The target was a methyltransferase small domain-containing protein.

Target sequence: MSSTNRGTVRNADDYYVTPQTMIDTFLSHFLVEFSLPKDSVILDPSAGGCDKHEASYPAVLAQYGFNRVDSWDIREDSRAECKGIDFTNPNTIHPFSYDAVITNPPFKLADEFTYQALEMVREGGFVVMLQRLNWLGSQKRHAMWQELPLVAVFVHSKRPGFNPEKPNLTDSTEYAHFVFCKGAEPDARLFVI

Starting nanobody sequence, numbered sequentially: EVQLVESGGGLVQPGGSLRLSCAASGFTISSYDMSWVRQAPGKGLEWIGRIYLSGIILYNPSLKSLVTISRDNSKNTLYLQMNSLRAEDTATYYCARSENPFVRLGNAQIIWGQGTTVTVSS

All structures and changes in binding described here were predicted by computation, and none was observed experimentally.

## Round 1: positions 53 and 101

The predicted binding outlook for Leu53→Glu with Pro101→Ala was strongly negative, and the starting design remained the baseline. In that design, Leu53 of CDR2 lay against the target's Glu147 and formed a backbone hydrogen bond to it, while Pro101 of CDR3 only grazed target Glu119 and Lys182. The variant could not be placed reliably on the target. Repulsion between the new carboxylate and Glu147 was a plausible cause, although the two replacements were not tested separately.

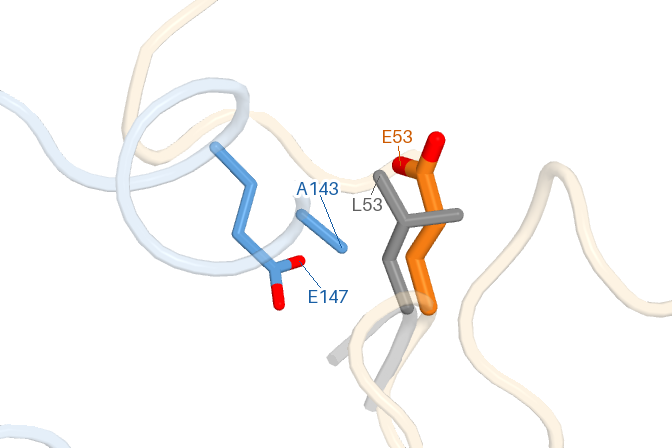
Leu53→Glu is laid onto the earlier design's pose near target Ala143 and Glu147, with the old side chain in gray, the new one in orange and target residues in blue. Each close-up shows one of several predicted models, with close polar atoms joined by dashes; some don't hold up in repeat predictions, and the text doesn't count them.

## Round 2: positions 102 and 103

The variant carrying Phe102→Leu and Val103→Gly looked, in the model, like a far worse binder than the baseline. The binder's Phe102 had nestled among target Tyr115, Leu118, Glu119, Leu148 and Pro149, with a main-chain hydrogen bond to Gly183, and its neighbor Val103 had also rested on Pro149. No dependable binding arrangement emerged. Shrinking both side chains probably left this largely nonpolar patch poorly covered.

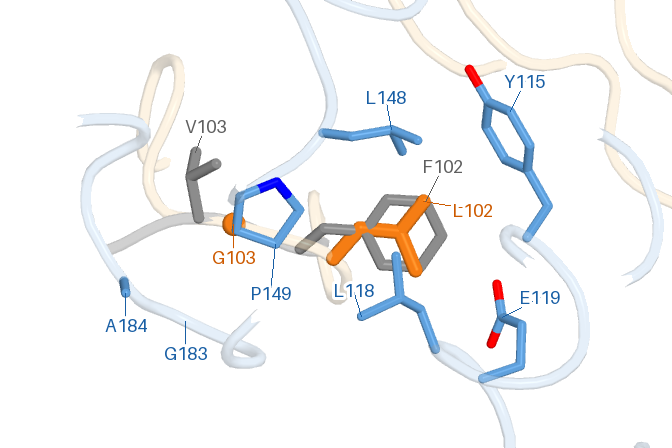
Phe102→Leu and Val103→Gly are shown with target Tyr115, Leu118, Leu148 and Pro149.

## Round 3: position 58

The Leu58→Ile replacement was predicted to spare affinity without improving it, so the baseline stood. In CDR2, leucine had contacted target Tyr115 and Gln116, whereas isoleucine met Gln116 and Glu119 on the same helix. Binder Leu53 also gained contact with target Ala143, and binder Val103 with target Leu148, without evident benefit. The two equally sized aliphatic residues appeared interchangeable in this setting.

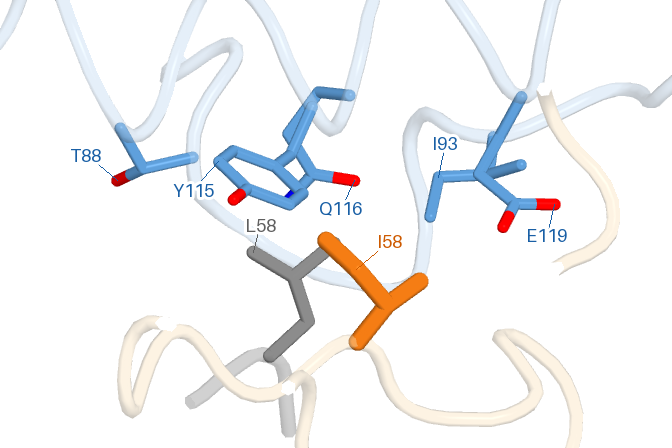
Leu58→Ile is shown beside target Tyr115, Gln116 and Glu119.

## Round 4: position 58

In the modelled complex, Leu58→Tyr was a strongly affinity-reducing change, and it was not kept. Where leucine had fitted against target Tyr115 and Gln116, the tyrosine variant had no well-defined position on the target. Given the tolerance for isoleucine, the site may have suited a compact aliphatic group but not a longer ring ending in a hydroxyl.

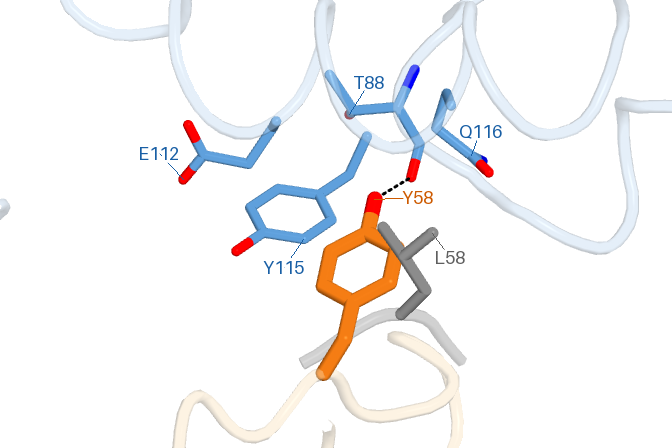
Leu58→Tyr is shown with target Thr88, Glu112, Tyr115 and Gln116.

## Round 5: positions 53 and 102

Leu53→Phe and Phe102→Pro in the binder were together expected to lower affinity greatly, leaving the baseline unchanged. The complex was too uncertain to show what became of binder Leu53's contact with target Glu147 or of the packing around binder Phe102. Proline lacks the reach of a phenyl ring and restricts the backbone, so it may have disrupted CDR3, though added bulk at position 53 could also have contributed.

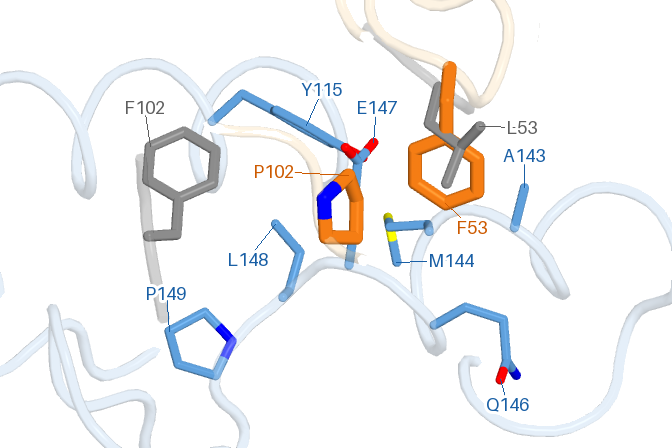
Phe102→Pro and Leu53→Phe are laid onto the earlier pose near target Tyr115, Ala143, Glu147 and Leu148.

## Round 6: position 56

With Ile56→Phe, computed binding came out far stronger, and this variant became the baseline. Both side chains lay against the same helical residues of the target, Asp111, Glu112 and Tyr115. Elsewhere, binder Ser54 gained packing against target Glu147, and binder Gly106 formed a backbone hydrogen bond to target Glu123. Because the partners of position 56 were unchanged, the advantage probably came from a broad, flat ring covering them more fully, perhaps helped by those adjustments in the loops.

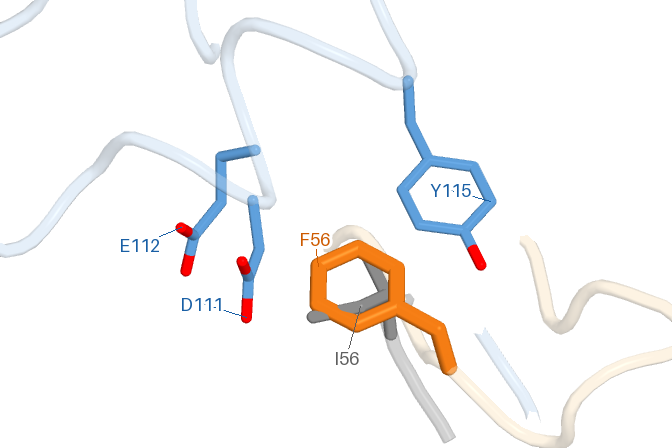
Ile56→Phe is shown against target Asp111, Glu112 and Tyr115.

## Round 7: positions 56 and 102

For Phe56→His with Phe102→Glu, the predicted outlook was sharply negative, and neither was retained. The binder adopted a different pose. Its residue 56 left target Asp111, Glu112 and Tyr115 for Pro37 and Asp39, hydrogen bonding to the latter. Binder Glu102 made no stable contact, whereas phenylalanine had met target Tyr115, Leu118, Glu147 and Leu148. Exchanging both hydrophobic rings for polar groups apparently removed much of what favored the original site.

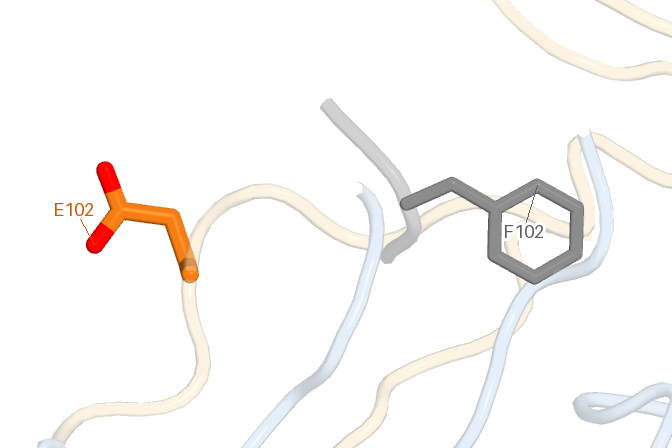
Phe102→Glu is shown with the old binder laid onto the new pose, where no target residue is near enough to be drawn.

## Round 8: positions 58 and 105

The variant combining Leu58→Ile and Leu105→Gly looked like a better binder in the prediction and became the baseline. Binder Leu58 had been touching target Glu112 and Gln116, and isoleucine extended this to Pro90 and Tyr115. In CDR3, Leu105 had leaned on target Glu123 and Gly183, whereas glycine made a backbone hydrogen bond to Glu123. Glycine's flexibility may have let the loop settle more closely. Isoleucine alone had been neutral in round 3, but that preceded Phe56, so the gain could be assigned only to the pair.

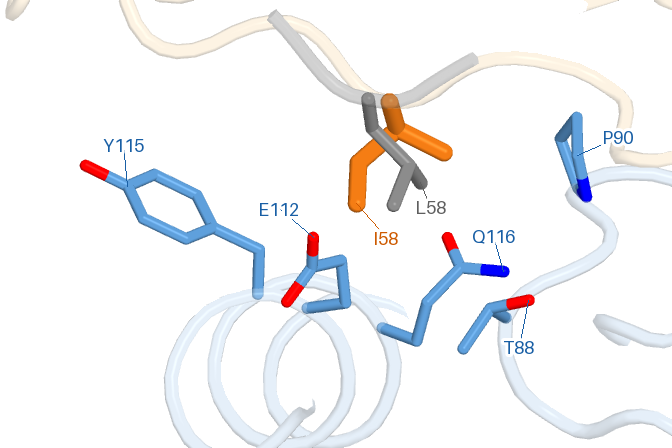
Leu58→Ile is shown among target Pro90, Glu112, Tyr115 and Gln116.

## Round 9: positions 52 and 101

Tyr52→Glu with Pro101→Ala was computed to be a severely affinity-reducing change and was discarded. Binder Tyr52 had lain against target Tyr115 and hydrogen bonded to Glu119, while binder Pro101 had made only marginal contact. No credible complex was obtained. Glutamate would remove the aromatic packing and bring a negative charge near Glu119, a likely penalty, although an effect of the alanine could not be excluded.

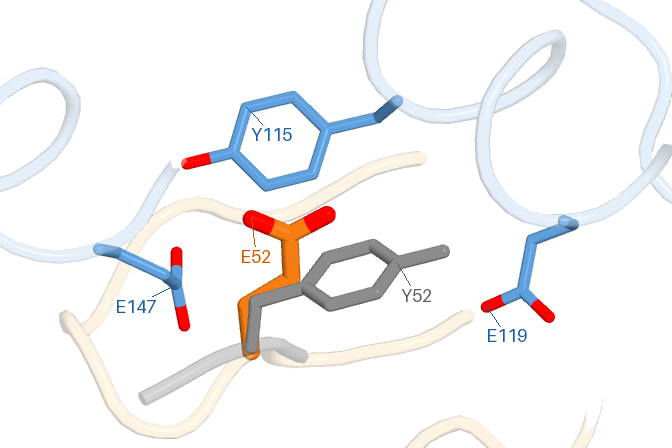
Tyr52→Glu is laid onto the earlier pose beside target Tyr115, Glu119 and Glu147.

## Round 10: positions 52 and 56

Tyr52→Lys and Phe56→Leu were expected to lower affinity substantially, and the baseline was kept. Both binder rings had contacted target Tyr115, and without them the binding geometry was unresolved. Lysine could in principle pair with target Glu119, and leucine remained hydrophobic, but together they seemed unable to stand in for the aromatic surfaces.

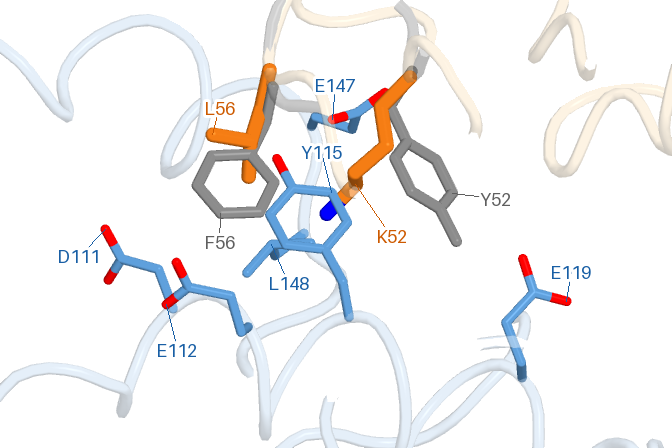
Tyr52→Lys and Phe56→Leu are laid onto the earlier pose near target Asp111, Glu112, Tyr115 and Glu119.

## Round 11: position 102

With Phe102→Glu alone, predicted binding came out far weaker than for the baseline, which was retained. Phenylalanine had engaged target Tyr115, Leu118, Glu147, Leu148 and Pro149, but glutamate merely brushed Gly183. The binder's framework residue Trp47 also lost its packing against target Asn91. This round isolated the importance of position 102, where a carboxylate was presumably costly to bury among nonpolar side chains and close to an acidic one.

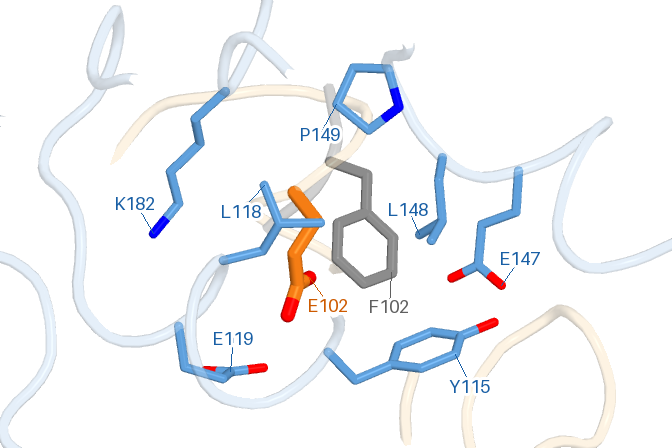
Phe102→Glu is shown with target Tyr115, Leu118, Glu147, Leu148 and Pro149.

## Round 12: positions 54 and 102

Ser54→Arg with Phe102→Leu severely compromised modelled affinity and was not carried forward. Binder Ser54 had sat against target Ala143 and hydrogen bonded to Tyr115 and Glu147. Arginine touched target Gln146 and Glu147 without those bonds, and binder Leu102 kept most of the ring's partners but lost Tyr115.

The hydrogen bond from binder Tyr52 to target Glu119 also disappeared, as did the contacts of binder Trp47 with target Asn91. New packing of binder Phe56 against target Arg141 and Met144, and of binder Ile58 against target Asp111, apparently did not compensate.

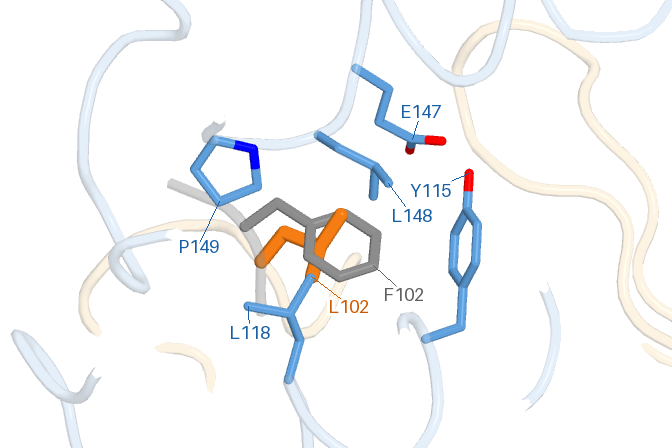
Phe102→Leu is shown among target Tyr115, Leu118, Glu147, Leu148 and Pro149.

## Round 13: positions 100 and 101

The computed binding outlook for Asn100→His with Pro101→Thr was positive, and both entered the baseline. Binder Asn100 had lacked a steady partner, whereas histidine rested against target Glu147. Threonine exchanged proline's glancing contacts for packing against target Phe96, and binder Phe102 traded target Glu147 for Glu119. The pair seemed to put a little-used stretch of CDR3 to work, though the share owed to each replacement was unknown.

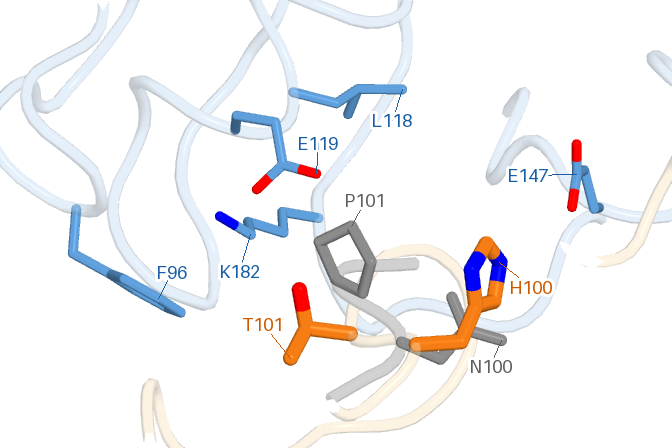
Asn100→His and Pro101→Thr are shown with target Phe96, Glu119, Glu147 and Lys182.

## Round 14: position 108

In the model, the Ala108→Tyr variant looked like neither a better nor a worse binder than the baseline, so alanine stayed. Both side chains contacted target Phe96, and the variant added a salt bridge from binder Arg104 to target Glu185. The contacts did not explain why these additions brought no benefit.

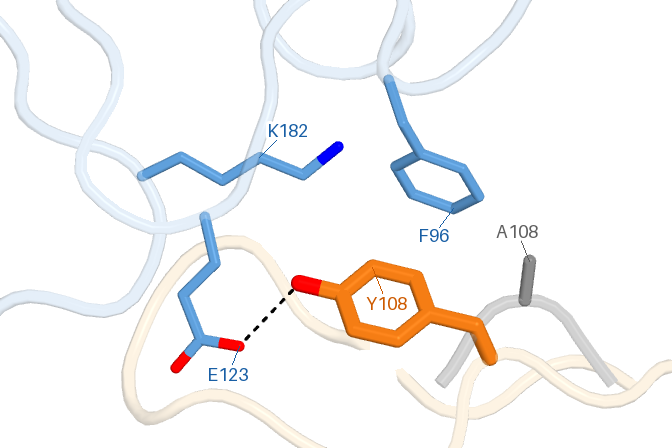
Ala108→Tyr is shown near target Phe96, Glu123 and Lys182.

## Round 15: positions 54 and 101

Ser54→Arg with Thr101→Pro greatly compromised predicted affinity and was set aside. In the baseline, binder Ser54 hydrogen bonded to target Tyr115 and Glu147, and binder Thr101 met target Phe96. The variant yielded no trustworthy pose. As in round 12, arginine may have been too large for serine's place, but it again had a companion, which here undid part of round 13.

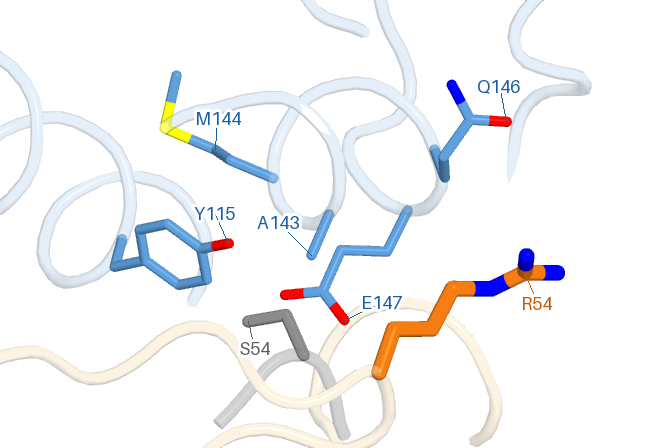
Ser54→Arg is shown with target Tyr115, Ala143, Gln146 and Glu147.

## Round 16: positions 53 and 103

For the modelled complex, Leu53→Arg with Val103→Phe was an affinity-reducing change, and the baseline held. Binder Arg53 preserved the backbone hydrogen bond to target Glu147 but gained no salt bridge. Binder Phe103 left valine's partners, target Leu148 and Pro149, for Gln146, Glu147 and Pro186. Binder His100 shifted from target Glu147 to Phe96 and a hydrogen bond with Glu119, while binder Thr101 lost Phe96. This rearrangement of CDR3 may have fitted less well, although neither replacement was isolated.

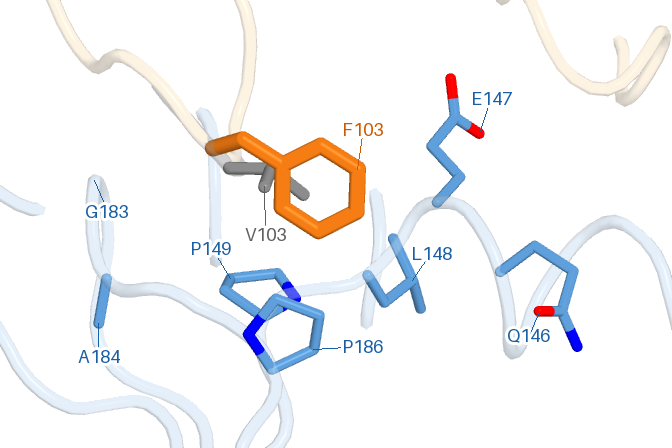
Val103→Phe is shown among target Gln146, Glu147, Leu148, Pro149 and Pro186.

## Round 17: position 52

Tyr52→Arg in the binder was expected to lower affinity sharply and was not adopted. Tyrosine had supplied packing against target Tyr115 and a hydrogen bond to Glu119, and the arginine variant could not be positioned with confidence. Taken with the glutamate and lysine variants, this single replacement suggested that the site favored a neutral, hydrogen-bonding ring over a flexible side chain of either charge.

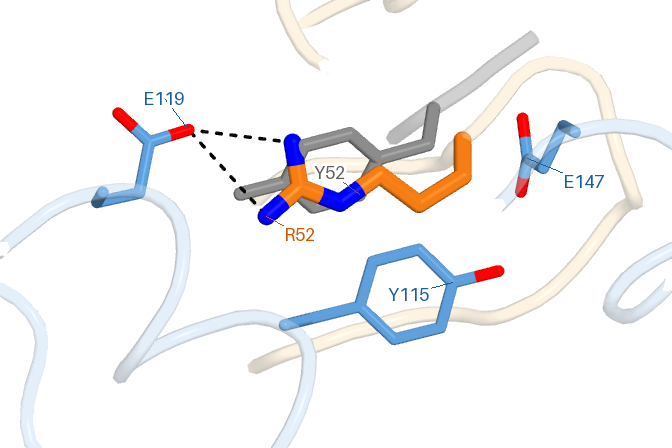
Tyr52→Arg is shown beside target Tyr115, Glu119 and Glu147.

## The preferred design

The best design was that of round 13, which carried Ile56→Phe, Leu58→Ile, Asn100→His, Pro101→Thr and Leu105→Gly. It had a confidently modelled interface and was predicted to bind far better than the start.

Its sequence was: EVQLVESGGGLVQPGGSLRLSCAASGFTISSYDMSWVRQAPGKGLEWIGRIYLSGFIIYNPSLKSLVTISRDNSKNTLYLQMNSLRAEDTATYYCARSEHTFVRGGNAQIIWGQGTTVTVSS

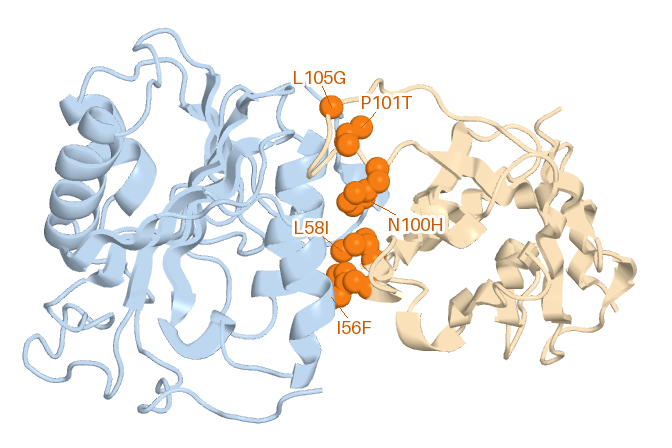
The whole final complex is shown with the target in pale blue, the binder in pale orange and the side chains that differ from the start as orange spheres.

The predictions favored a binder that surrounded target Tyr115 with aromatic side chains: Tyr52, which also hydrogen bonded to target Glu119; Phe56, which covered target Asp111 and Glu112; and Phe102, which reached target Leu118, Leu148 and Pro149. Alongside these, they favored a compact aliphatic residue at binder position 58. Paired replacements gave less direct support for a small hydrogen-bonding serine at 54, valine at 103, glycine at 105, and histidine with threonine at 100 and 101. The binder's Trp47, against target Pro90 and Asn91, and a salt bridge from its Arg50 to target Glu119 added to the interface, although neither position was varied.

The clearest things to avoid were arginine at binder position 52, tyrosine at 58 and glutamate at 102. Combinations that removed any of the central rings, or enlarged residue 54 or 103, were also disfavored. Although the site was rich in acidic residues, no variant introducing lysine or arginine improved predicted binding, and the model instead favored close aromatic and aliphatic packing with the hydrogen bonds of CDR2 left intact.